Mutating a nanobody against Avd

The target is the diversity-generating retroelement protein Avd from Planctomycetota: MARNSLPVVDRTYEFLKWYLGRLEKFPRSHRYGLGQRVETTLYALFEGLIRACYAPAGGKAGELSEVNLKLEILRMHSRLANELTLLPHKSYEYASREIDEIGRMVGGWLKQQREIRSSIG

The starting nanobody is: QVQLQESGGGLVQAGGSLRLSCTTSGFTSNIIELSWFRQAPGEEREFVGAINLIGRKLYYADSVKGRFTISRDNAKNTFYLQMNSLKTEDTAVYYCAADVASPRTGGIYIYWGQGTQVTVSS

Numbering runs sequentially along each chain and follows no antibody scheme. All structures and outcomes here are computed predictions, not measurements.

The site brings together Avd's N-terminal segment, the end of a helix and the following loop around Y54, and the C-terminal helix. The nanobody's CDR1 reaches target N4, L6 and K60, CDR2 sits against target C53 to P56, and CDR3 lies along the C-terminal helix. Framework residues F37, R45 and W112 gather around target I116. Each candidate mutates the incumbent, the best nanobody so far.

1. S29->N/I54->D changes a CDR1 serine whose backbone hydrogen-bonds to target N4 and a CDR2 isoleucine resting on target L6, C53 and Y54. The result is predicted to be a far looser binder than the incumbent. No reliable bound pose emerges. Putting a carboxylate on a hydrophobic patch is the likelier cost, though the two mutations are not separated.

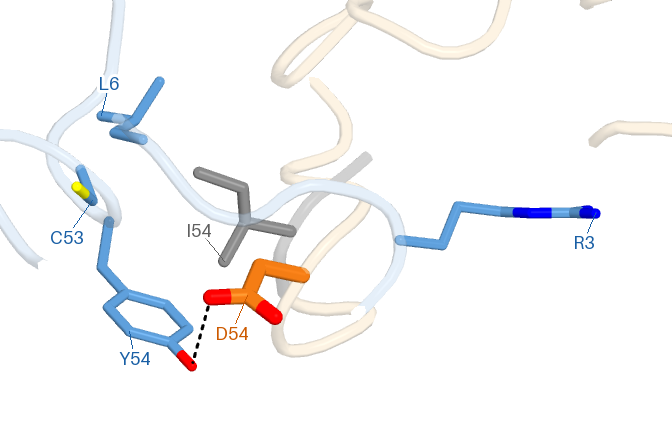
I54->D, with the old side chain in gray, the new one in orange, and target R3, L6, C53 and Y54 in blue. Each close-up shows one of several predicted models, with close polar atoms joined by dashes; the text counts only contacts that most of the models share.

2. In CDR3, S102->T/G106->L replaces a serine that grazes target P7 and a glycine that brushes target P7, V8 and M105. Binding would be expected to suffer severely. The complex cannot be modelled with confidence, perhaps because leucine needs room where glycine lets the loop approach closely.

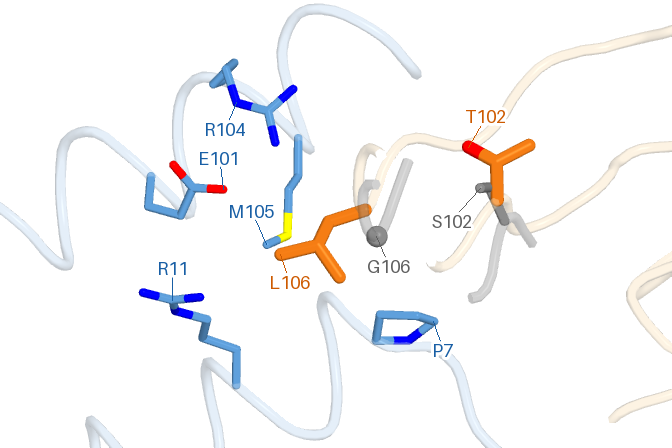
S102->T/G106->L beside target P7, R104 and M105.

3. R56->G/I110->G removes two side chains. R56 in CDR2 has no consistent partner, while I110 in CDR3 lies against target Q112, Q113 and I116 and hydrogen-bonds to that Q112 through its backbone. Computed binding is judged far worse than the incumbent's. There is no dependable pose, but lost packing against the helix is a plausible cause.

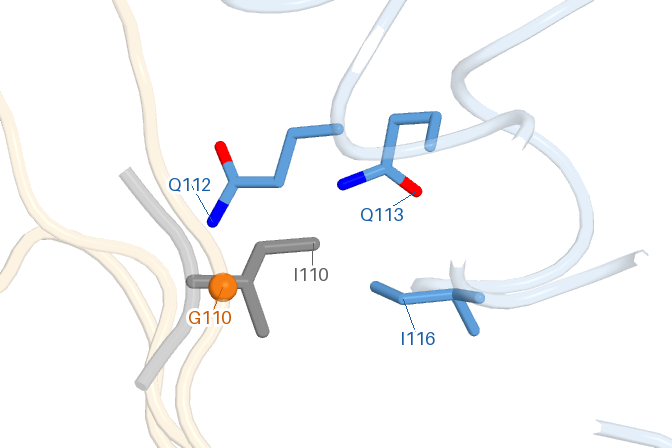
I110->G beside target Q112, Q113 and I116.

4. R56->G/I110->L removes the same arginine and substitutes leucine for the isoleucine on target Q112, Q113 and I116. Predicted association is strongly disfavored relative to the incumbent, with no clear docking. Leucine preserves size and hydrophobicity, so isoleucine's branching may matter. However, both this candidate and the previous one carry R56->G, which could account for both results.

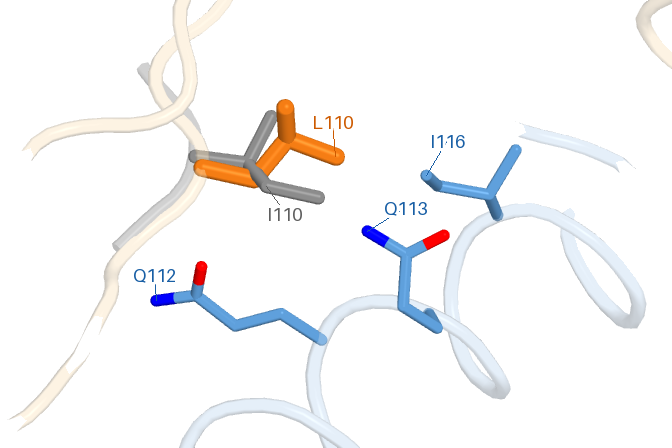
I110->L beside target Q112, Q113 and I116.

5. S29->I/N30->L makes two CDR1 positions hydrophobic. The serine's backbone bonds to target N4, which the asparagine only skims. This candidate is expected to come out behind the incumbent. Its placement is uncertain, but greasy side chains probably gain little beside the polar target R3 and N4.

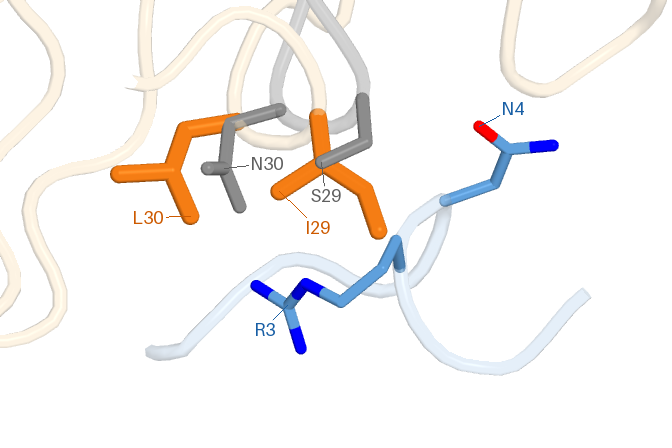
S29->I/N30->L near target R3 and N4.

6. G55->D acts alone on a CDR2 glycine in light contact with target Y54. It gives a far weaker predicted binder, without a trustworthy pose. The loop may need a backbone shape that glycine adopts easily, or there may be no place for a charge beside the aromatic ring.

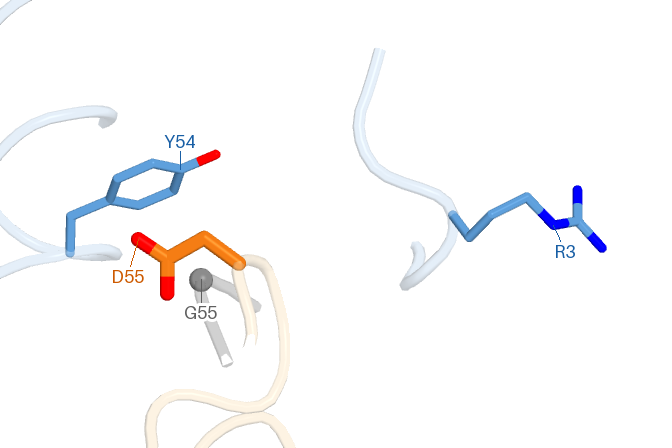
G55->D near target R3 and Y54.

7. I54->K/I110->T alters the isoleucine on target L6, C53 and Y54 together with the one on target Q112, Q113 and I116. Binding is predicted to be badly compromised, and no convincing complex forms. Both charges have now fared poorly at binder position 54, which fits a need for nonpolar packing, although neither is tested alone.

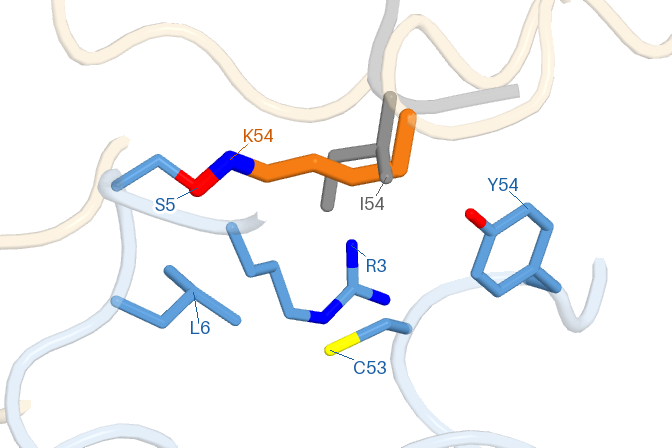
I54->K beside target L6, C53 and Y54.

8. I108->G removes a CDR3 side chain that leans on target L6 and W109. Computed binding is judged better, and this candidate becomes the incumbent. G108 only grazes target L6, W109 and Q112, and binder I54 lets go of target L6. In exchange, binder E33 gains packing against target P56 and a hydrogen bond to the backbone of target A57, while binder N52 gains one to the backbone of target Y54. Removing bulk may let the whole nanobody settle differently, since these gains lie outside the mutated loop.

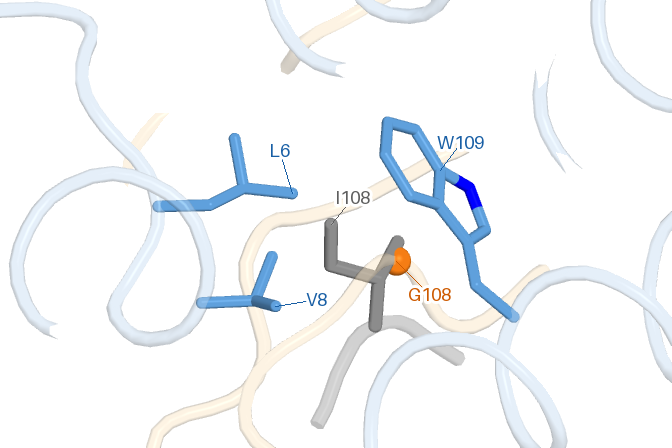
I108->G beside target L6, V8 and W109.

9. With I108->G carried forward, G106->Y replaces a glycine that now shares a backbone-to-backbone hydrogen bond with target V8. Modelled association is heavily disfavored relative to the incumbent. The pose is unresolved, but the ring plausibly holds the two backbones apart.

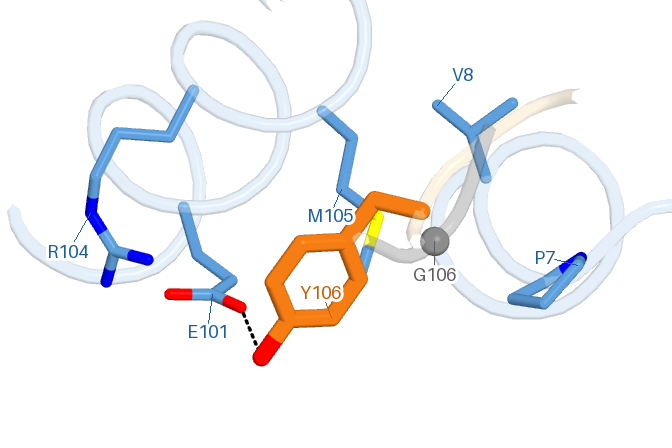
G106->Y among target P7, V8, R104 and M105.

10. G106->F puts a ring without the hydroxyl on that same glycine next to target V8. It is expected to finish far behind the incumbent, again with no reliable pose. Taken with tyrosine and the earlier leucine, this points to bulk as the problem.

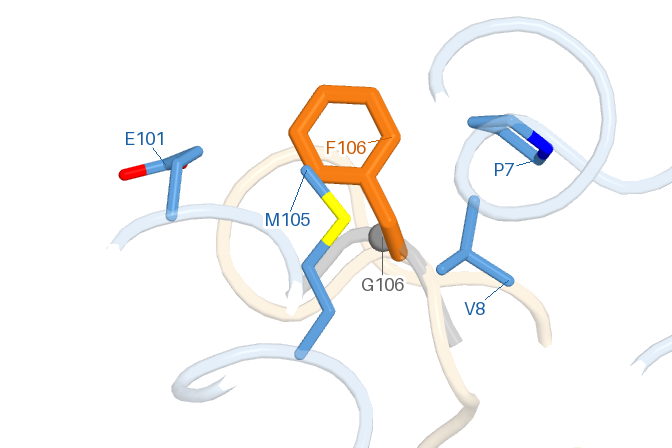
G106->F among target P7, V8, E101 and M105.

11. N52->R lengthens a CDR2 residue that hydrogen-bonds to the backbone of target C53, Y54 and A55 and nestles against that tyrosine. The predicted binder is far looser than the incumbent and cannot be confidently placed. A short amide suits this exposed backbone, and a long, charged arginine probably overshoots it.

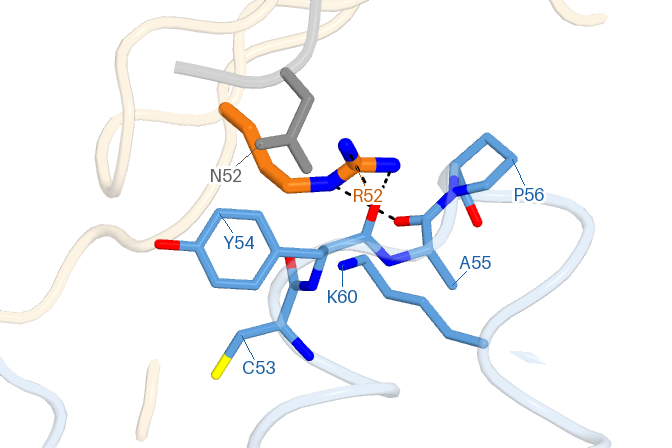
N52->R beside target C53, Y54, A55 and P56.

12. E33->Q/Y109->N neutralizes the CDR1 glutamate that meets target P56 and the backbone of A57, and shrinks a CDR3 tyrosine lying on target Q112. Binding would be expected to fall sharply. Binder Q33 bonds to the backbone of target A55 and A57 and contacts P56 and A57, while binder N109 hydrogen-bonds to target Q112. Meanwhile, binder F47 shifts from target A57 to P56, and binder N52 loses its bonds to target Y54 and A55. The new bonds apparently do not repay the losses, though the contacts cannot tell us which mutation is responsible.

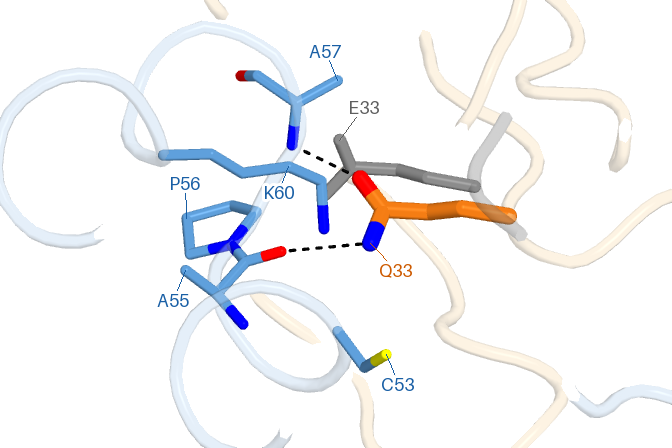
E33->Q beside target A55, P56, A57 and K60.

13. In CDR3, A101->F/T105->S enlarges an alanine seated on target L6 and trims a threonine at the edge of target R104 and M105. Computed binding is judged far worse, and the bound arrangement is uncertain. Crowding by phenylalanine seems a likelier cause than the loss of threonine's methyl group.

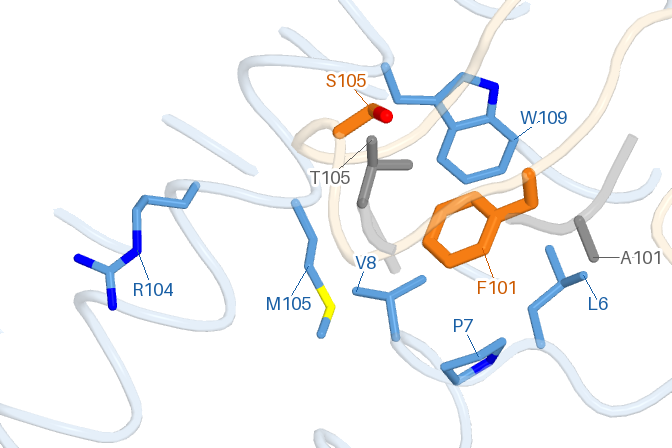
A101->F/T105->S among target L6, R104, M105 and W109.

14. E33->V/N52->L puts hydrocarbons in place of two side chains that hydrogen-bond to the target backbone between C53 and A57. Predicted association is strongly disfavored, with no credible pose. Neither new side chain can make those bonds, so the target's backbone groups may be covered without finding partners.

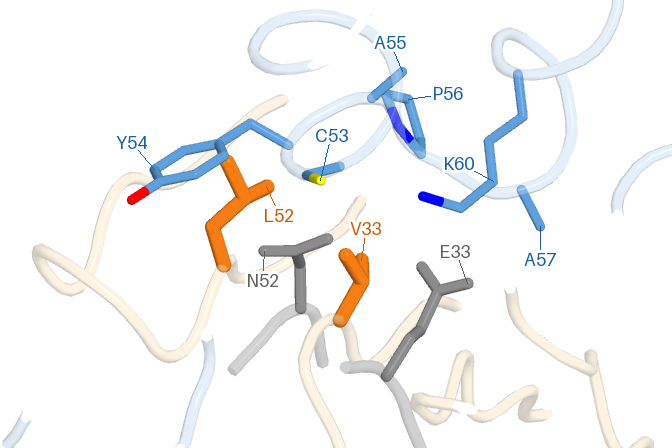
E33->V/N52->L along target C53 to A57 and K60.

15. T105->R/G107->A changes two lightly engaged CDR3 residues: the threonine near target R104 and M105, and a glycine near target L6, V8, M105 and W109. This candidate is predicted to come out ahead and becomes the incumbent. Binder A107 fits against target V8, M105 and W109, while binder R105 stays peripheral. Binder I32 picks up target W109, and the backbone of binder R104 hydrogen-bonds to the target's own R104. Binder F47 and I54 lose contact with target A57 and N4, respectively. The alanine's methyl probably fills a small hydrophobic recess, but the gain belongs to the pair.

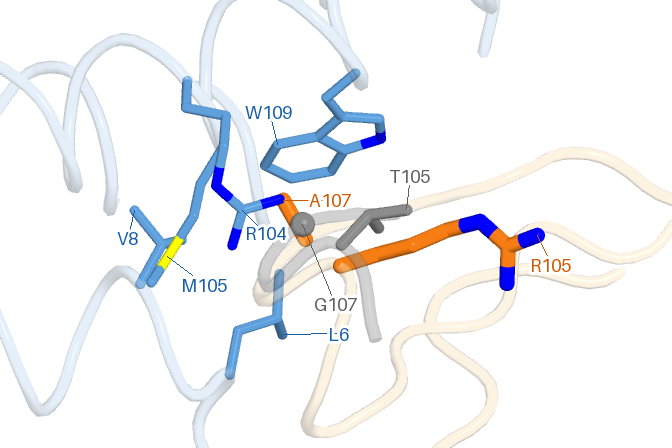
T105->R/G107->A among target V8, R104, M105 and W109.

The best design carries T105->R/G107->A/I108->G and is predicted to bind far better than the start, with a confidently modelled interface: QVQLQESGGGLVQAGGSLRLSCTTSGFTSNIIELSWFRQAPGEEREFVGAINLIGRKLYYADSVKGRFTISRDNAKNTFYLQMNSLKTEDTAVYYCAADVASPRRGAGYIYWGQGTQVTVSS

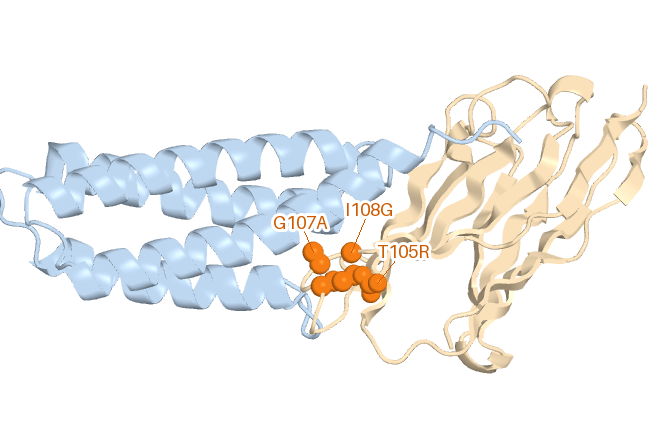
The final complex, with Avd in pale blue, the nanobody in pale orange, and the side chains that differ from the start as orange spheres.

The predictions favor a nanobody that meets Avd's C53 to A57 backbone with the polar side chains of N52, E33 and Y59, and keeps a nonpolar I54 against target C53 and Y54. Along the C-terminal helix, binder I110, F37 and W112 cover target I116, and binder Y109 rests on target Q112. Binder D99 hydrogen-bonds to target W109 and Q113, and binder E44 forms a salt bridge with target R117, though neither is tested by mutation.

Around target L6, V8, M105 and W109, the predictions favor small CDR3 residues: glycine at 106 and 108 and, on the evidence of paired mutations, alanine at 101 and 107. They argue against bulky side chains at these positions, charge at binder 54 or 55, and replacements that disturb the hydrogen bonds of binder N52.